The target is a SnoaL-like protein from Allonocardiopsis opalescens, and the sequence shown may be just one domain of it.

Target sequence: MMSEFNEAAVHTAVRGWYAALDRHDDVGAVLPYVVDEGFEMHMPEGVFYGRTGFLEWYERVVNTFFDEEHTVERVDVSFLGEETAKVAVRVNWQARVWEPPEPVSSWLGFDARQTWTVVWQDDSVRVRRYVIEGLEAMPGSAPL

The binder is a nanobody of 112 residues, numbered sequentially along its chain instead of by an antibody convention.

Starting design: EVQLVESGGGLVQAGGSLRLSCVASGITIGKTMLAWYRQPPGNERDWVATIFYRLITYADSVKGRFTVSRDNAKNTLYLQMNSLEPEDTATYYCWDKNREIWGQGTLVTVSS

The site on the target combines a loop bearing P44 and E45, the adjoining strand from G46 to Y49, and a helical stretch running from E56 toward F65. It also takes in the segment from V97 to E102 and the end of the chain at L144. Glutamates lie among its hydrophobic side chains, so it offers both negative charge and nonpolar surface.

Every structure and outcome here is computed, with effects inferred by comparing predicted interfaces, and none is measured. Each trial makes one or two substitutions in the parent, meaning the best design up to that point.

## Trial 1: Y58D

The Y58D variant is predicted to be a stronger binder than its parent, the starting design. In CDR2, Y58 has no consistent contact with the target. The aspartate that replaces it lies near target E56, a pairing of negative charges that would ordinarily be unfavorable. Elsewhere, the binder's framework residue W47 gains contact with target E45. Removing the bulky ring may let the neighboring surface settle, but the contacts do not clearly explain the gain. Y58D is carried forward.

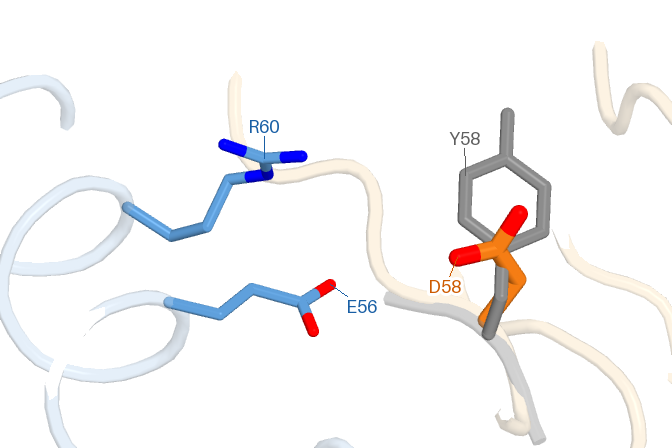
Y58D beside target E56 and R60, with the old side chain in gray, the new one in orange and target residues in blue. Throughout, dashed lines are the polar contacts of just the one model drawn; the discussion ignores those that don't recur across predictions.

## Trial 2: G30R and K97F

The G30R/K97F mutant should bind the target more avidly than the parent. In CDR1, G30 makes no steady contact, whereas R30 lies against target P101 and forms a salt bridge with E102. In CDR3, K97 meets only target P44, while F97 also reaches L135 and L144. The binder's W47 adds contacts with target V47 and F48, and its R54 gains a hydrogen bond to the backbone of target N63.

Both substitutions make chemical sense: one brings a positive charge to an acidic loop, and the other sets an aromatic ring among nonpolar side chains. Their contributions cannot be separated, and both enter the new parent.

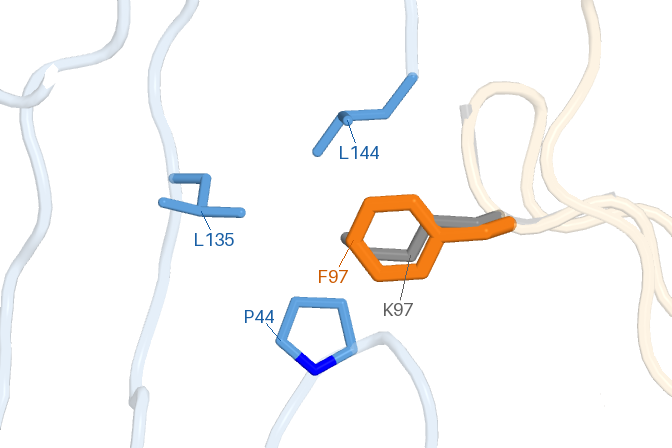
K97F with target P44, L135 and L144.

## Trial 3: R54M and N98I

For the R54M/N98I variant, the predicted strength of binding shrinks sharply. In the parent, R54 of CDR2 donates hydrogen bonds to the backbone of target N63 and W98, and N98 of CDR3 only grazes target P143 and L144. The variant cannot be placed reliably on the target, so its contacts are unknown. Methionine lacks arginine's hydrogen bond donors, which is a plausible cause, although the isoleucine may contribute. Neither substitution is kept.

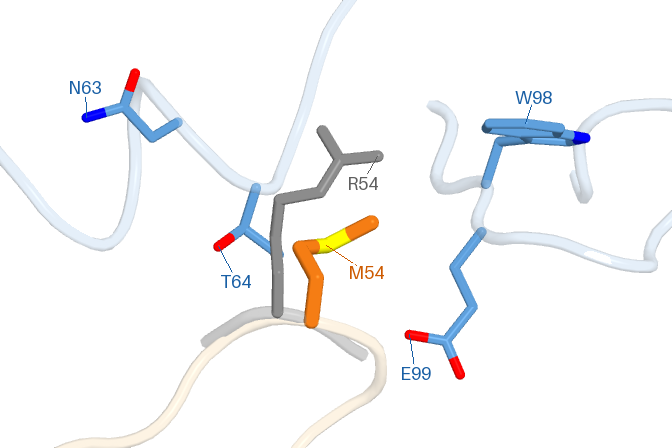
R54M, with the variant laid onto the parent's pose, near target N63, T64, W98 and E99.

## Trial 4: T50R

Modelled binding after T50R moves steeply downward from the parent's. T50, in CDR2, rests against target E45 and hydrogen bonds to its backbone. With arginine here, no dependable arrangement of the complex emerges. A positive charge beside a glutamate might seem attractive, but threonine works at short range, and the much longer arginine probably cannot fit the same space or reproduce the backbone bond. T50 stays.

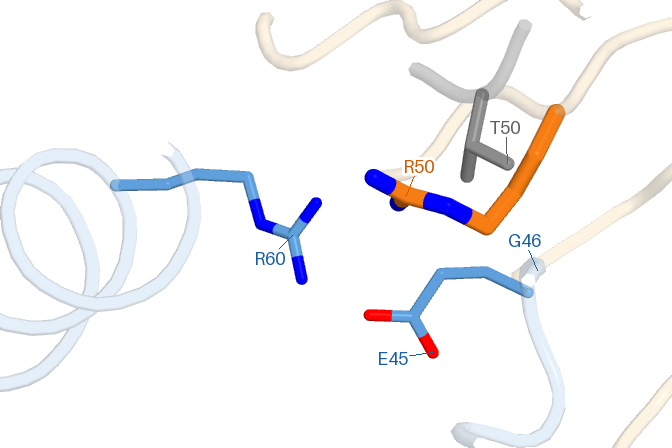
T50R with target E45, G46 and R60.

## Trial 5: F52L and T57R

With F52L and T57R together, predicted binding deteriorates greatly. Both positions lie in CDR2. F52 touches target F65 and L144, but the smaller leucine retains only L144. T57 hydrogen bonds to the backbone of target E45 and contacts F48 and R60. R57 instead lies along E45, F48 and E56, bonds to the backbone of V47 and forms a salt bridge with E56.

Meanwhile, the binder's W47 loses target V47 and F48, and its Y53 loses target W98. The new polar interactions apparently fail to repay the lost packing, though either substitution could be responsible. The parent is unchanged.

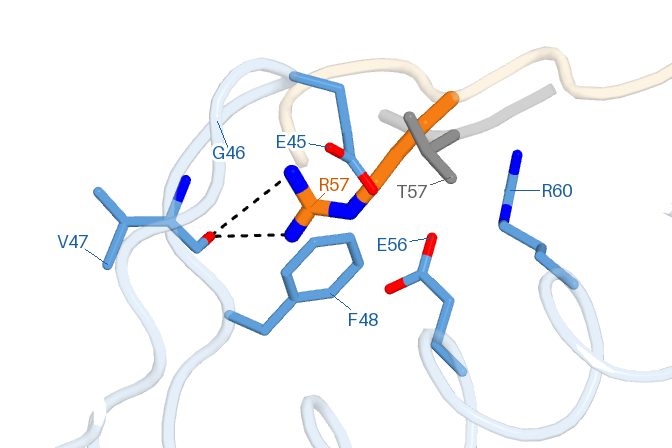
T57R among target E45, G46, V47, F48, E56 and R60.

## Trial 6: L55S and F97W

The L55S/F97W variant is expected to be a far weaker binder than the parent. L55, in CDR2, nestles against target E45, T64 and F65, and its backbone hydrogen bonds to T64. Serine keeps only a contact with T64. In CDR3, W97 meets the same target residues as F97, namely P44, L135 and L144. The visible losses point toward the small, polar serine, but a cost from the larger tryptophan cannot be excluded. Both are discarded.

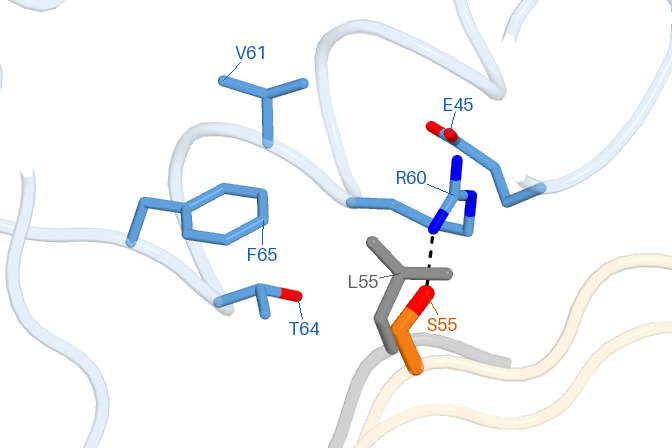
L55S with target E45, R60, V61, T64 and F65.

## Trial 7: T32S

The T32S mutant should bind the target about as well as the parent does. This CDR1 residue just brushes target L144, whether it is threonine or serine. The methyl group that distinguishes them therefore seems to contribute little at the interface. With no clear gain, the parent retains T32.

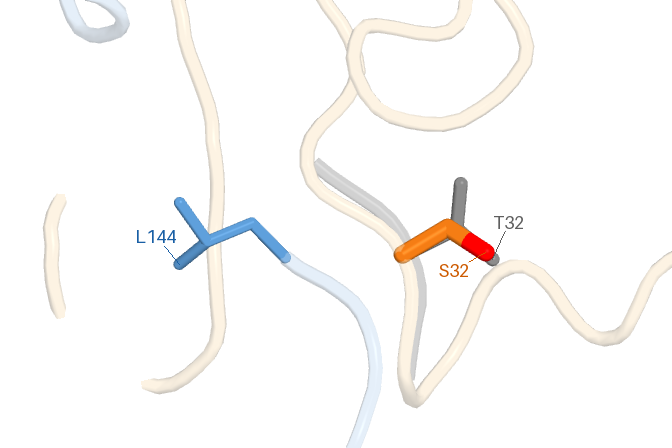
T32S beside target L144.

## Trial 8: Y53D and L55I

For the Y53D/L55I variant, the computed strength of binding falls a long way. In the parent, Y53 of CDR2 spreads across target V97, W98, E99 and E102 and hydrogen bonds to E102, while L55 sits by T64 and F65. The variant has no trustworthy binding position. Aspartate removes the ring and brings negative charge toward the glutamates, and isoleucine moves the branch of side chain 55 closer to the backbone. Either could disrupt the fit, and neither is retained.

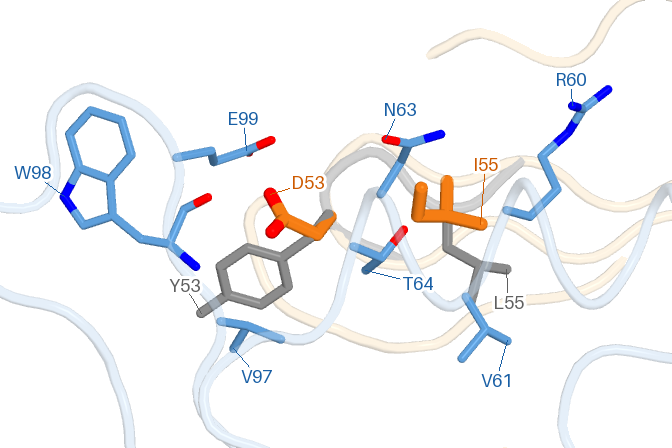
Y53D and L55I, with the variant laid onto the parent's pose, near target R60, V61, N63, T64, V97, W98 and E99.

## Trial 9: K31H and Y53K

After K31H and Y53K, predicted binding moves far below that of the parent. K31, in CDR1, has only glancing contact with target E102 and P143, whereas Y53 is closely engaged. Again the complex is too uncertain for new contacts to be read. Lysine at 53 reverses the charge tried in trial 8 without rescuing the design, which suggests that the tyrosine ring matters, although both trials include a second substitution. The parent stands.

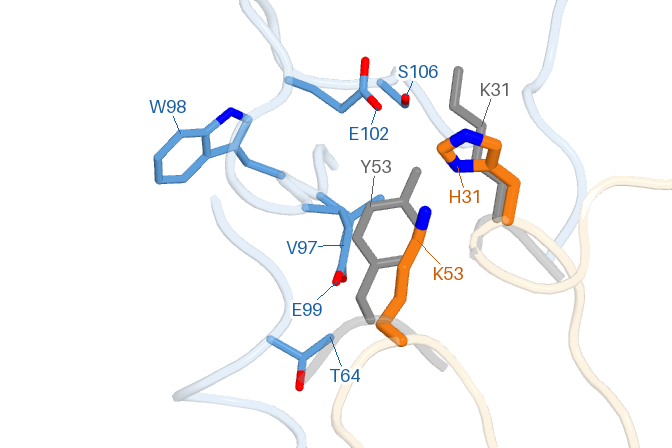
Y53K and K31H, with target T64, V97, W98, E99, E102 and S106.

## Trial 10: R54F and L55D

With R54F and L55D, expected binding deteriorates severely. Phenylalanine cannot make the side-chain hydrogen bonds that R54 offers to the backbone of target N63 and W98. Aspartate puts a negative charge where L55 lies against target F65 and the acidic E45. No credible placement is found for the variant, so these explanations rest on the parent's structure and cannot be ranked. The pair is set aside.

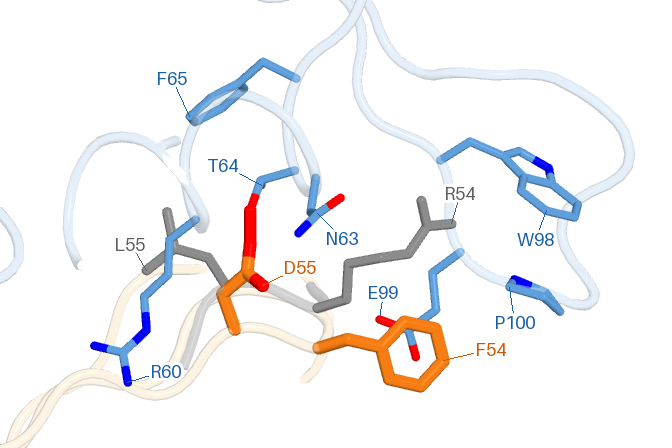
L55D and R54F, with target R60, N63, T64, F65, W98, E99 and P100.

## Trial 11: Y53R

The Y53R variant is predicted to be a much weaker binder than the parent. Its new contacts look appealing: R53 forms salt bridges with target E99 and E102, hydrogen bonds to S106 and still touches V97 and E99. The binder's R30 also pairs with target E99, and its N98 engages L144.

However, position 53 no longer meets target W98, and the binder's L55 loses both its contact with F65 and its backbone bond to T64. This single substitution suggests that tyrosine helps seat the whole CDR2 loop, a role that exposed salt bridges do not replace. Y53 remains.

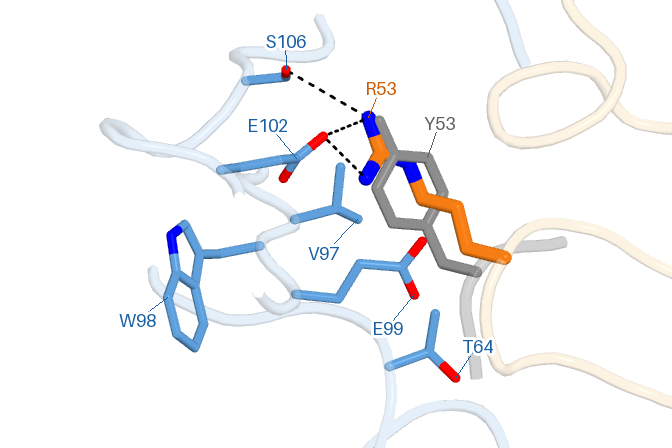
Y53R with target T64, V97, W98, E99, E102 and S106.

## Trial 12: M33L and Y53F

The M33L/Y53F mutant should bind far less avidly than the parent. In CDR1, M33 contacts target P44, E45 and L144. Leucine gives up E45, although it gains a backbone-to-backbone hydrogen bond with L144. F53 keeps target V97 and E99 but loses W98 and E102, having no hydroxyl to bond with the latter. The binder's W47 also loses target E45, V47 and F48. These conservative substitutions thus disturb a wide area, and the loss cannot be assigned to the missing hydroxyl alone. Neither is adopted.

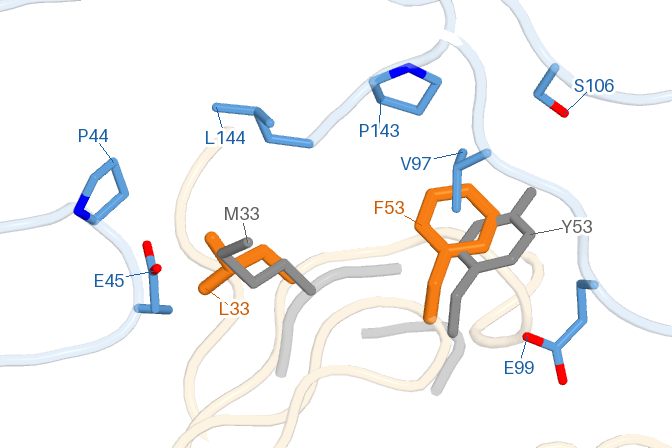
Y53F and M33L, with target P44, E45, V97, E99, S106, P143 and L144.

## Trial 13: K31I and M33R

For the K31I/M33R variant, modelled binding strength drops heavily. Isoleucine removes a positive charge from the vicinity of target E102, while arginine introduces one where M33 lies against the nonpolar P44 and L144. The position of the variant on the target is unresolved. Burying a charge at 33 seems the likelier problem, given how lightly K31 touches the target, but the pair does not establish this. Both original residues stay.

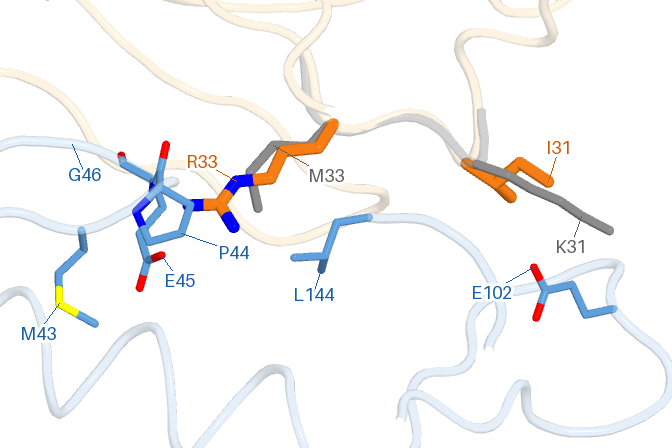
K31I and M33R, with the variant laid onto the parent's pose, near target M43, P44, E45, G46, E102 and L144.

## Trial 14: L55H

Relative to the parent, computed binding after L55H moves strongly downward. Histidine touches target N63 and T64 and hydrogen bonds to the backbone of N63, but it abandons leucine's contacts with E45 and F65 and the backbone bond to T64. The binder's T57 also loses its bond to the backbone of target E45, and new bonds arise from R54 and N98 without restoring the prediction. A flat, polar ring appears to be a poor match for the space that leucine fills, so L55 is retained.

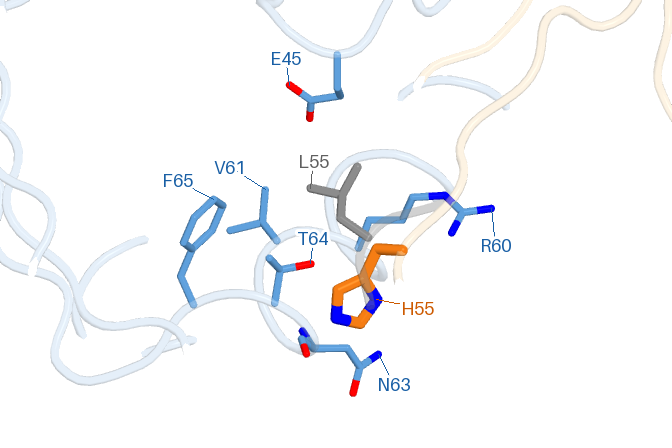
L55H with target E45, R60, V61, N63, T64 and F65.

## Trial 15: T57V and N98S

With T57V and N98S, predicted binding improves. Valine is similar in shape to threonine but has no hydroxyl. It gives up the hydrogen bond to the backbone of target E45, keeps contact with F48 and R60, and adds nonpolar contact with E45. The binder's W47 now bonds to the E45 backbone, perhaps compensating. In CDR3, S98 hydrogen bonds to the backbone of target L144, which N98 only skims. Either substitution or both may account for the gain, and both pass into the new parent.

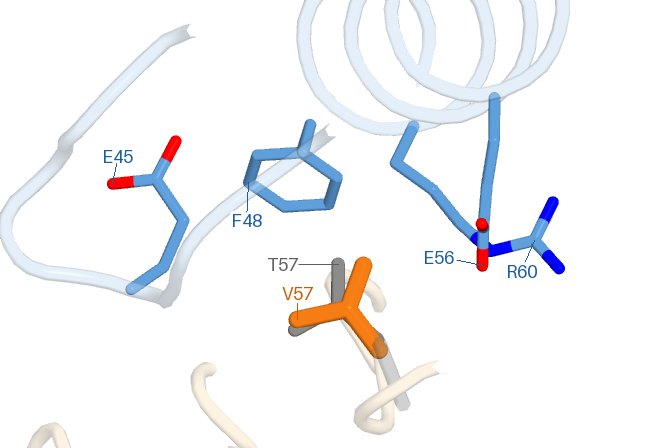
T57V with target E45, F48, E56 and R60.

## Trial 16: L55Q

The L55Q variant is expected to be a far weaker binder than this new parent. Glutamine contacts target R60 and T64 and hydrogen bonds to T64, but leucine's contacts with E45 and F65 and its backbone bond disappear. The binder's W47 loses its bond to target E45, and its Y53 loses target W98. As with histidine, a new polar interaction apparently cannot make up for leucine's hydrophobic fit. The substitution is rejected.

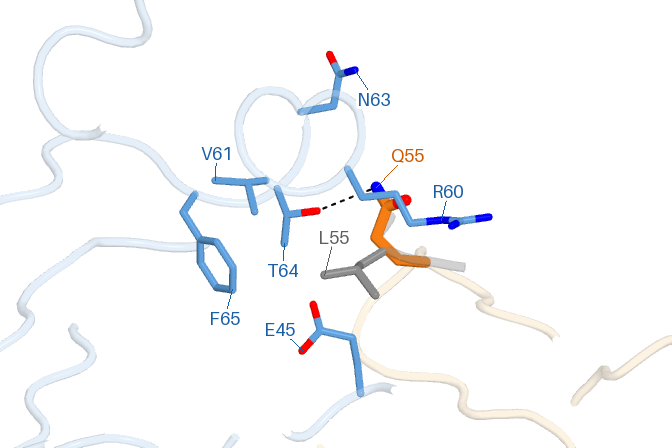
L55Q with target E45, R60, V61, N63, T64 and F65.

## The resulting design

The best design is that of trial 15, carrying G30R, T57V, Y58D, K97F and N98S. Its interface is modelled with confidence, and it is predicted to bind far more strongly than the starting design.

Final design: EVQLVESGGGLVQAGGSLRLSCVASGITIRKTMLAWYRQPPGNERDWVATIFYRLIVDADSVKGRFTVSRDNAKNTLYLQMNSLEPEDTATYYCWDFSREIWGQGTLVTVSS

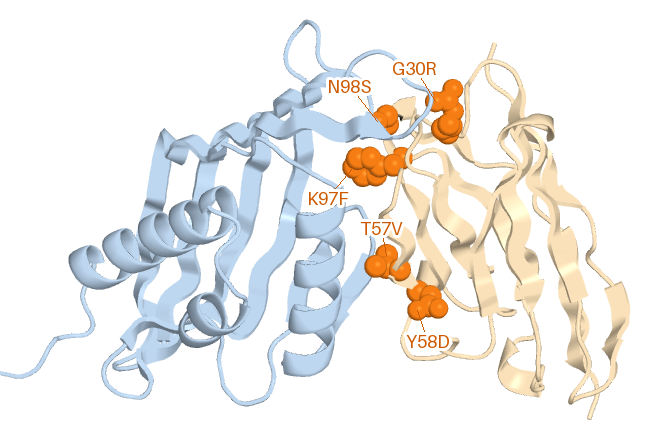
The final complex, with the target in pale blue, the binder in pale orange and side chains that differ from the start as orange spheres.

The predictions favor a closely fitted CDR2. The clearest preferences, each tested by single substitution, are for the short, polar T50 at the target's E45 backbone, the aromatic Y53 along target V97 to E99, and the hydrophobic L55 against target T64 and F65. Evidence from paired substitutions also supports keeping F52, the hydrogen bond donor R54 and a compact residue such as valine at 57.

Around this core, the favored design sets M33 and F97 against target P44 and L144, W47 along target E45 to V47, R30 beside target E102, and S98 at the L144 backbone. Aspartate is preferred to tyrosine at 58 for unclear reasons, while position 32 accepts serine or threonine. The predictions argue against polar replacements for L55, and against long, charged side chains at 50 or 53. On this acidic surface, added positive charge appears best placed at the rim, where it displaces no existing packing.